User: The target is a flavin reductase like domain-containing protein, and the binder is a nanobody. How does the starting design sit on it?

Target: MNAERFRDVMASFPSGVVVLTAFGHDSQPRGLTVSAFCAVSLEPPLALACIDKTSNTLPAVEHTGGFTANILAAGREQLARRMATKVTDKFDSIRWRRPNSPIGGPILEEDAAAYAVCTLRDTIEAGDHWVLVGLVTEGDHREGVAPMIFSRRGYHGLND

Starting nanobody: QVQLVESGGGLVQAGGSLRLSCAASGRTSSIRAMGWFRQAQGKEREFVATIYLDDSSTYYTNSVKGRFTISRDDATNTVYLQMNSLKPEDTAIYYCAASDPYFDFPTPSERYYNYWGQGTQVTVSS

A model of the two together, with the target as the first chain:
Amino acid sequence: MNAERFRDVMASFPSGVVVLTAFGHDSQPRGLTVSAFCAVSLEPPLALACIDKTSNTLPAVEHTGGFTANILAAGREQLARRMATKVTDKFDSIRWRRPNSPIGGPILEEDAAAYAVCTLRDTIEAGDHWVLVGLVTEGDHREGVAPMIFSRRGYHGLND
Amino acid sequence: QVQLVESGGGLVQAGGSLRLSCAASGRTSSIRAMGWFRQAQGKEREFVATIYLDDSSTYYTNSVKGRFTISRDDATNTVYLQMNSLKPEDTAIYYCAASDPYFDFPTPSERYYNYWGQGTQVTVSS
């Protein structure tokens, strides 16, 4: 299958929008926007995310042995785009807190509809990405807060 | 099948200005972002600027903030890079790039830009 056709197929699949976070070697926050995230198992509670091999967030995940998945709320398109960049100040303008666990990155308390703090369970090389399987050790959600949807190459709310 | 054609490069003295243009043709309805990268001789290609086509939001590498402006013309699928206060360090081949995303949201990683122009030379003399 050529790349153009593959993109057309995958653009038809609606997803949430997740910011993966971890602390780097310098104890500074790192983050990356992804849409490849899903539940894997209930017992034990496992989720997965796919991260680009060239991401600056991947070394932070490896260093700390974990990550936080922040499921973004609707209306955070500019935050999602910023977190997809490699600019150095992308955390300066957002509110975040540390998880209770010593593992995992920033919880984006105002911008996330839900979050999951994960201990890295497995890392699988898959083409140009890594599949990160995480054991969910801490998490919560915000009632009444709608998630952001990525579909048809754009951001949407639930009623769009 | 998206084609990108750059124009507007050339030779300019330090402190001068140039405006680069990038015309997109073909299957442009799937494009969500367009941007500029540059490559100086002997260096890796680096991100310069991006504009998102849905809301016109823009992002710049630090070395060009305040000097370069990316903009677009919706009617013609054309993106511009206005380069002011040019320095010899800005000398490079400038590439137009376009993104047709499927699950990641690209800016400054060239890996997420699916279509590339041939490049246009910008030379800034002292």
């Amino acid at each position: 299958m050529n790349a153009e056709r593959f993109r057309d197929v995958m653009a038809s699949f609606p997803s949430g929008v997740v910011v993966l976070t971890a602390f780097g070697h310098d104890s500074q926050p790192r983050g990356l926007t992804v849409s490849a995230f899903c539940a894997v198992s209930l017992e034990p509670p496992l989720a997965l995310a796919c991260i680009d091999k060239t991401s600056n967030t991947l070394p932070a995940v490896e260093h700390t042995g974990g990550f936080t998945a922040n499921i973004l709320a609707a209306g955070r398109e500019q935050l999602a785009r910023r977190m997809a960049t490699k600019v150095t100040d992308k955390f300066d303008s957002i509110r975040w807190r540390r998880p209770n666990s010593p593992i995992g990155g920033p919880i984006l308390e105002e911008d996330a509809a839900a979050y999951a703090v994960c201990t890295l369970r497995d890392t699988i090389e898959a083409g140009d990405h890594w599949v990160l399987v995480g054991l969910v050790t801490e998490g919560d959600h915000r009632e009444g807060v709608a998630p952001m949807i990525f579909s048809r190459r754009g951001y949407h709310g639930l009623n769009d | 099948q998206v084609q990108l054609v750059e124009s507007g490069g050339g030779l300019v003295q330090a402190g001068g200005s140039l405006r680069l243009s990038c015309a997109a043709s073909g299957r442009t309805s799937s494009i969500r972002a367009m941007g500029w990268f540059r490559q100086a001789q002997g260096k890796e290609r680096e991100f310069v600027a991006t504009i998102y086509l849905d809301d016109s939001s823009t992002y710049y590498t630090n070395s060009v903030k305040g000097r370069f402006t990316i903009s677009r013309d919706d009617a013609t699928n054309t993106v511009y890079l206005q380069m002011n206060s040019l320095k010899p360090e800005d000398t490079a081949i400038y590439y137009c790039a376009a993104s047709d995303p499927y699950f990641d949201f690209p800016t400054p990683s060239e890996r997420y830009y699916n279509y590339w122009g041939q490049g246009t030379q910008v030379t800034v003399s002292s």

Reply: The prediction finds no reliable placement for it. All structures and binding outcomes here are computational estimates, and none has been measured. Numbering runs sequentially along each chain, without an antibody scheme.

User: What does Asp54Arg do in the nanobody's CDR2?

Reply: Asp54 has no known partner, and reversing its charge is disfavored by the calculation. The placement stays uncertain, so contacts cannot explain why.

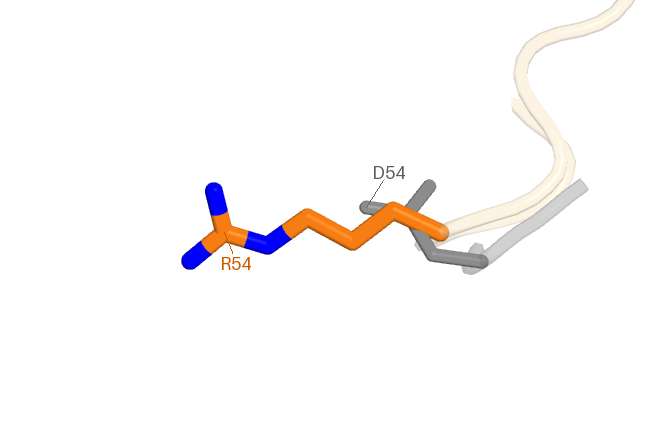
Asp54Arg, with the old binder overlaid on the new pose and no target residue close enough to draw; close-ups show old side chains gray, new ones orange and target residues blue. Here and below, any dashes link polar atoms that lie close in one sampled model; a bond that most other predictions lack is treated as absent in the text.

User: And Phe103Lys, in CDR3?

Reply: Phe103 has no assignable contacts either. Trading its ring for a flexible, charged chain gives a predicted loss, with the binder still unplaced.

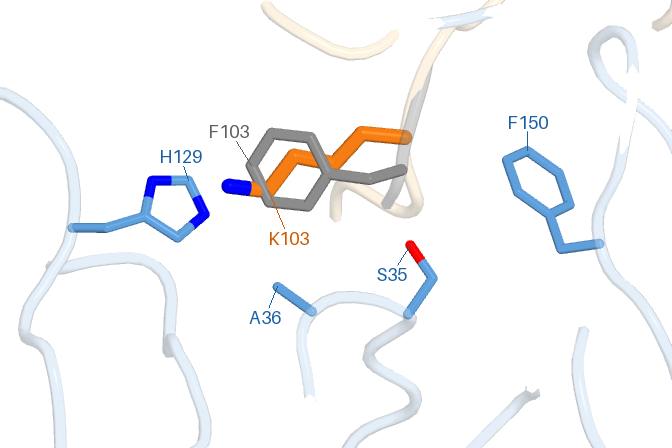
Phe103Lys beside target Ser35, Ala36, His129 and Phe150.

User: What about Asp54Leu?

Reply: This makes the same aspartate hydrophobic and is expected to reduce affinity. No dependable pose emerges, but both replacements remove a negative charge, which may matter here.

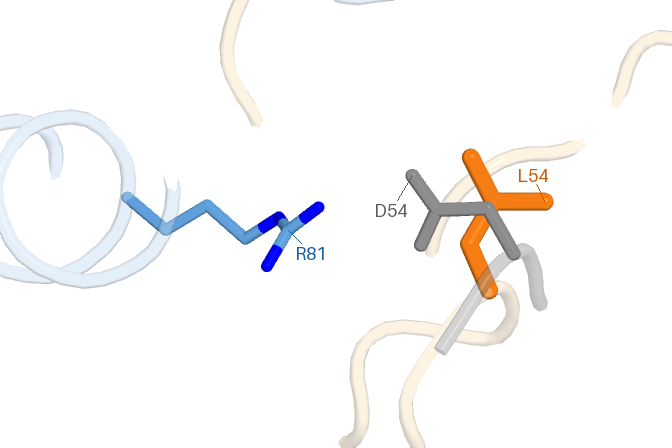
Asp54Leu near target Arg81.

User: How does Tyr52Asp fare?

Reply: This CDR2 tyrosine also lacks defined partners. The calculation disfavors a small acid in place of its ring, without offering a trustworthy structure to interpret.

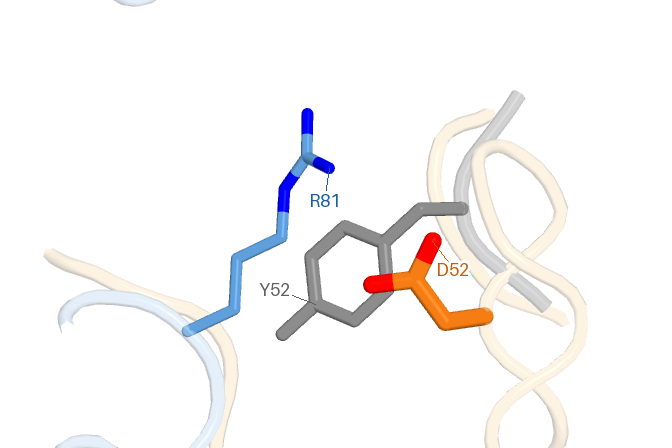
Tyr52Asp near target Arg81.

User: And Asp55Asn?

Reply: Asp55, its contacts likewise unknown, keeps its shape but loses its charge. The result is a predicted loss and another unsettled pose. Negative charge in CDR2 may be useful.

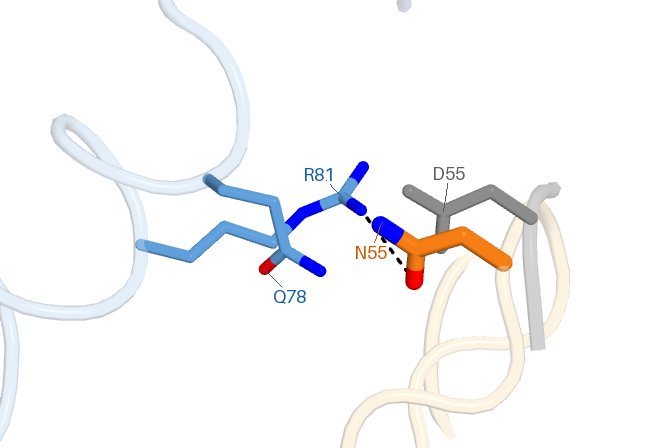
Asp55Asn beside target Gln78 and Arg81.

User: What happens with Arg27Gly and Phe105Trp together?

Reply: Neither Arg27 in CDR1 nor Phe105 in CDR3 has established contacts. The pair is expected to reduce affinity. Docking remains unresolved and the effects cannot be separated, so the starting design is still the running best.

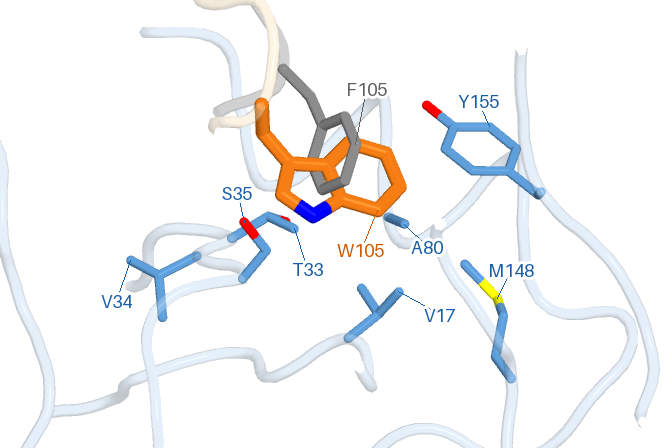
Phe105Trp among target Val17, Thr33, Val34, Ser35, Ala80, Met148 and Tyr155.

User: What about Arg32Tyr with Pro108Glu?

Reply: These residues, in CDR1 and CDR3 respectively, start without identifiable partners. The variant is favored by the calculation and becomes the running best, now with a credible pose. Tyr32 hydrogen-bonds to target Arg81 and rests against target Tyr155. Glu108 lies along target Thr85 and Lys86, hydrogen-bonding to the Lys86 backbone. Removing a positive charge and adding a negative one plausibly suits this basic surface, though neither mutation can take the credit alone.

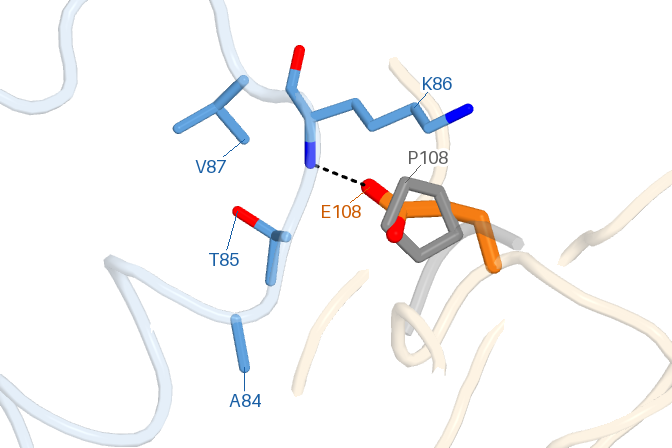
Pro108Glu beside target Ala84, Thr85, Lys86 and Val87.

User: On that design, what do Arg27Thr and Thr107Tyr do?

Reply: Arg27 forms salt bridges with target Glu4 and Asp8, while Thr107 makes a backbone-to-backbone hydrogen bond with target Ala84. The predicted loss is large, and the pose becomes unreliable. A bulky ring may not fit where the backbones meet, although removing the salt bridges could contribute.

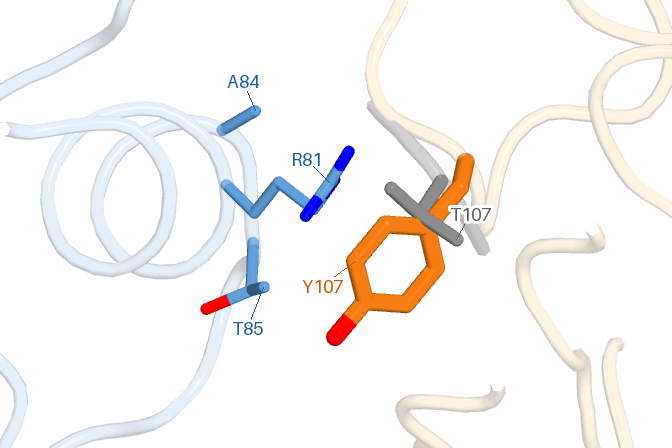
Thr107Tyr near target Arg81, Ala84 and Thr85.

User: And Tyr32Lys with Tyr59Ser?

Reply: Tyr32 engages target Arg81 and Tyr155, and Tyr59 in CDR2 covers target Thr85 and Val87. This variant is strongly disfavored by the calculation, and no clear placement survives. Lysine may be repelled by Arg81, while serine offers little packing surface; either could be responsible.

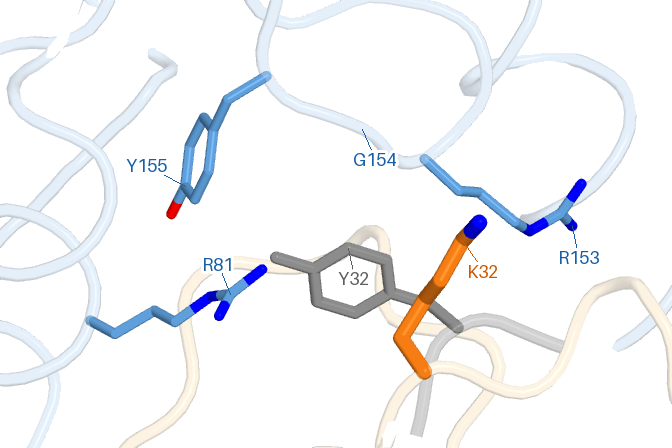
Tyr32Lys near target Arg81, Arg153, Gly154 and Tyr155.

User: How about Tyr32Phe with Phe103Leu?

Reply: Tyr32 supplies that hydrogen bond to Arg81, whereas Phe103 only grazes target Phe6. Predicted affinity is essentially unchanged, so the running best stands. Phe32 loses the bond but lies against target Gly154 and Tyr155, and Leu103 nestles against target Thr33, Ser35 and Phe150. Binder Asp100 gains a salt bridge to target Arg7, while binder Tyr102 leaves target Met10. These changes may roughly cancel.

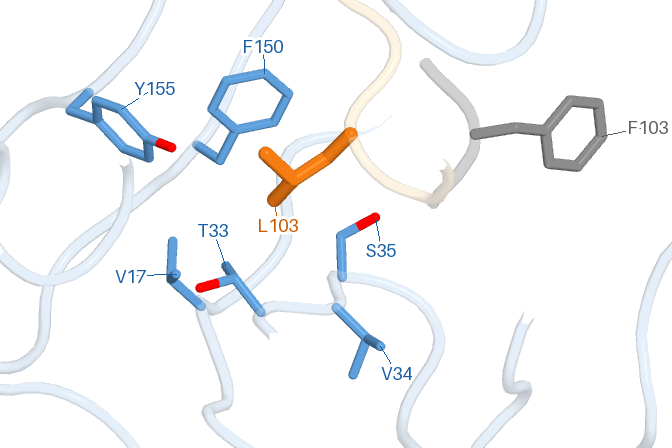
Phe103Leu, with the old binder overlaid on the new pose, among target Val17, Thr33, Val34, Ser35, Phe150 and Tyr155.

User: What does Pro106Gly do?

Reply: Pro106 in CDR3 sits against target Asp52 and Lys86. Glycine is expected to reduce affinity, and the binder loses its defined position. Having no side chain, it probably gives up packing and loosens the loop.

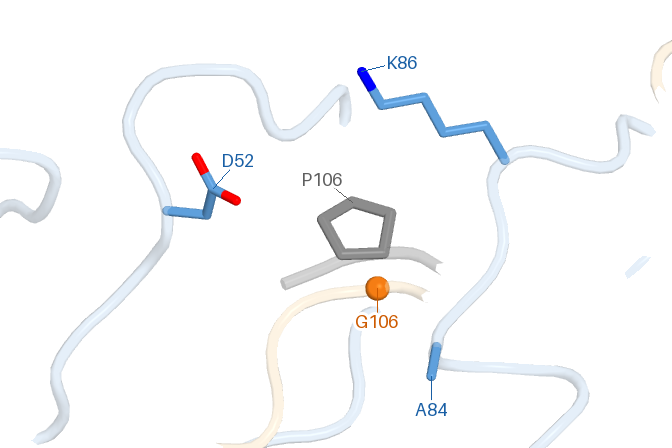
Pro106Gly near target Asp52, Ala84 and Lys86.

User: And Arg27Pro with Pro106Ile?

Reply: These replace the arginine paired with target Glu4 and Asp8, and the same proline. The calculation is about neutral, and neither is carried forward. Pro27 makes no lasting contact. Ile106 touches target Ala84 and Lys86 and hydrogen-bonds through its backbone to target Asp52, while binder Thr107 adds a hydrogen bond to the Ala84 backbone. The Arg27 salt bridges therefore look dispensable, at least in this combination.

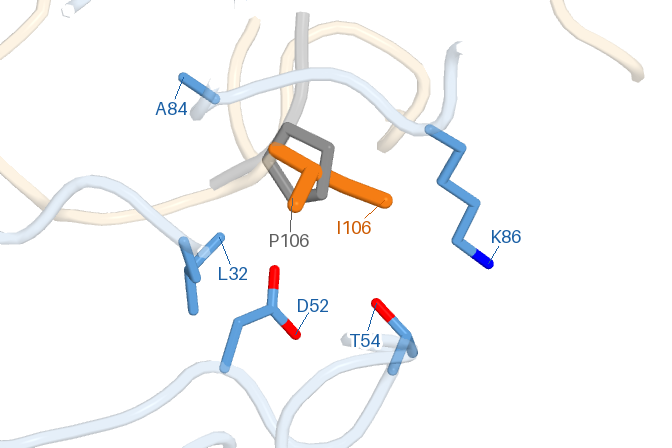
Pro106Ile among target Leu32, Asp52, Thr54, Ala84 and Lys86.

User: What about Tyr102Gly with Pro106Phe?

Reply: Tyr102 in CDR3 leans on target Arg7 and Met10, and Pro106 on target Asp52 and Lys86. Together the mutations bring a predicted loss. Gly102 merely brushes the surface, while Phe106 spreads across target Leu32, Asp52, Ala84, Thr85 and Lys86. Contacts shift elsewhere too: binder Phe103 reaches target Met10 and Ser35, but binder Asp104 and Phe105 let go of target His129 and Asp128, respectively. Extra packing at one spot apparently fails to offset the missing tyrosine and rearranged loop.

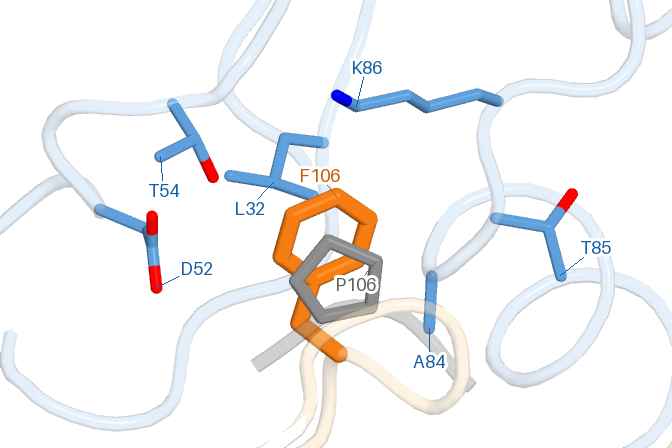
Pro106Phe among target Leu32, Asp52, Thr54, Ala84, Thr85 and Lys86.

User: How do Phe103Pro and Thr107Ile fare?

Reply: Phe103 has only marginal contact with target Phe6, and Thr107 has its backbone bond to target Ala84. The pair is expected to enhance affinity and joins the running best. Pro103 settles against target Ser35 and Phe150, and Ile107 keeps the backbone bond while adding contact with target Thr85. Target Arg7 gains a salt bridge from binder Asp100 and hydrogen bonds from binder Ser99 and the Tyr112 backbone. Binder Gln1 and Arg27 lose links to target Glu4 and Asp8, respectively, but Asp100 escapes the like charge of Asp8. Compact nonpolar side chains may seat CDR3 better, though their separate contributions are unknown.

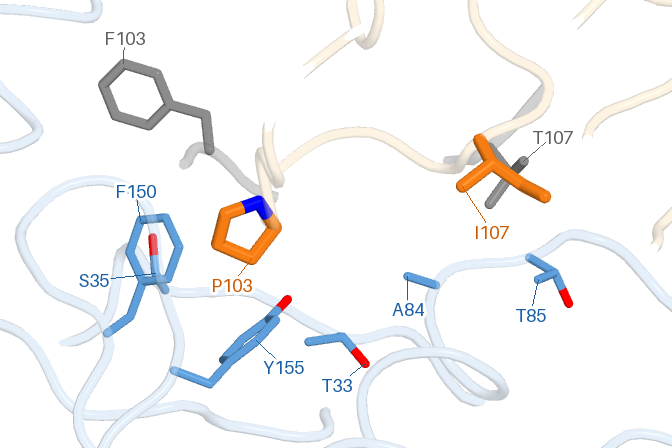
Phe103Pro and Thr107Ile, with the old binder overlaid on the new pose, near target Thr33, Ser35, Ala84, Thr85, Phe150 and Tyr155.

User: And Asp100Glu with Pro101Arg?

Reply: In CDR3, Asp100 forms salt bridges with target Arg7 and Arg153, and Pro101 fits against target Phe150 and Arg153. The variant is expected to reduce affinity sharply, and its placement becomes uncertain. The new arginine probably meets repulsion from the target's arginines, and the longer glutamate may misalign the salt bridges.

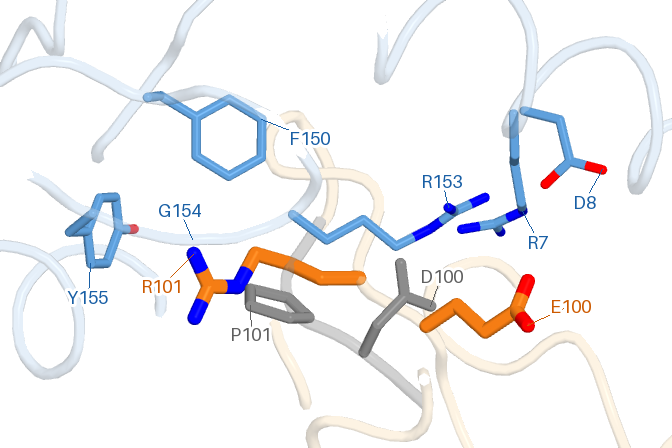
Pro101Arg and Asp100Glu near target Arg7, Asp8, Phe150, Arg153, Gly154 and Tyr155.

User: What does Tyr59Leu do?

Reply: Tyr59 rests on target Thr85 and Val87. Leucine yields a predicted gain and is kept in the running best. It retains only the Thr85 contact, while binder Ser57 gains a hydrogen bond to target Arg81 and binder Pro103 slips off target Ser35. A smaller side chain that still packs may let CDR2 settle around Arg81.

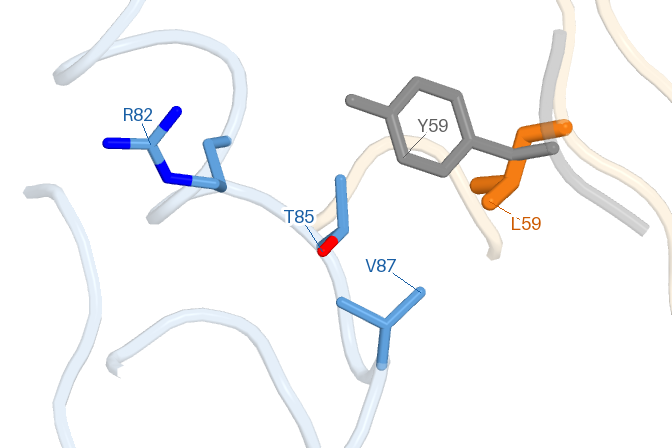
Tyr59Leu near target Arg82, Thr85 and Val87.

User: Which design comes out best overall?

Reply: The one carrying Arg32Tyr, Tyr59Leu, Phe103Pro, Thr107Ile and Pro108Glu. It shows a large predicted gain over the start, with a confidently modelled interface.

Final nanobody: QVQLVESGGGLVQAGGSLRLSCAASGRTSSIYAMGWFRQAQGKEREFVATIYLDDSSTLYTNSVKGRFTISRDDATNTVYLQMNSLKPEDTAIYYCAASDPYPDFPIESERYYNYWGQGTQVTVSS

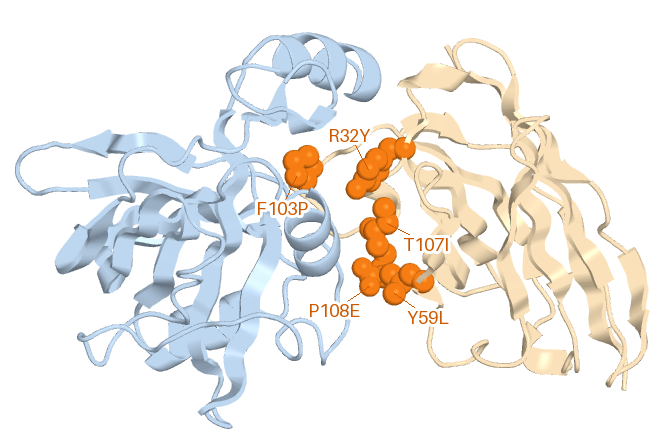
The final complex, with the target pale blue, the binder pale orange and side chains that differ from the start as orange spheres.

User: So what does this target want from a binder?

Reply: The predictions favor acidic and aromatic residues around its arginines. Target Arg81 takes salt bridges from binder Asp54 and Asp55, hydrogen bonds from Tyr32 and Ser57, and packing from Tyr32 and Tyr52, which may explain the losses from altering those aspartates or Tyr52. Target Arg7 and Arg153 pair with binder Asp100, flanked by the rings of Pro101 and Tyr102.

Compact nonpolar side chains are favored at binder position 103, against target Phe150, and at 59, 106 and 107, along the target's Ala84 to Lys86 stretch, where binder Glu108 also hydrogen-bonds. Binder Asp104 bonds to target Ser35, Ala36 and His129, binder Phe105 lies against target Asp52, Asp128 and His129, and binder Arg111 pairs with that Asp128.

The calculations argue against positive charge at binder positions 54 and 103, removing the charge at 54 or 55, and glycine at 106. More tentatively, since these come only from paired mutations, they discourage positive charge at 32 and 101, serine at 59, glycine at 102 and large rings at 106 or 107.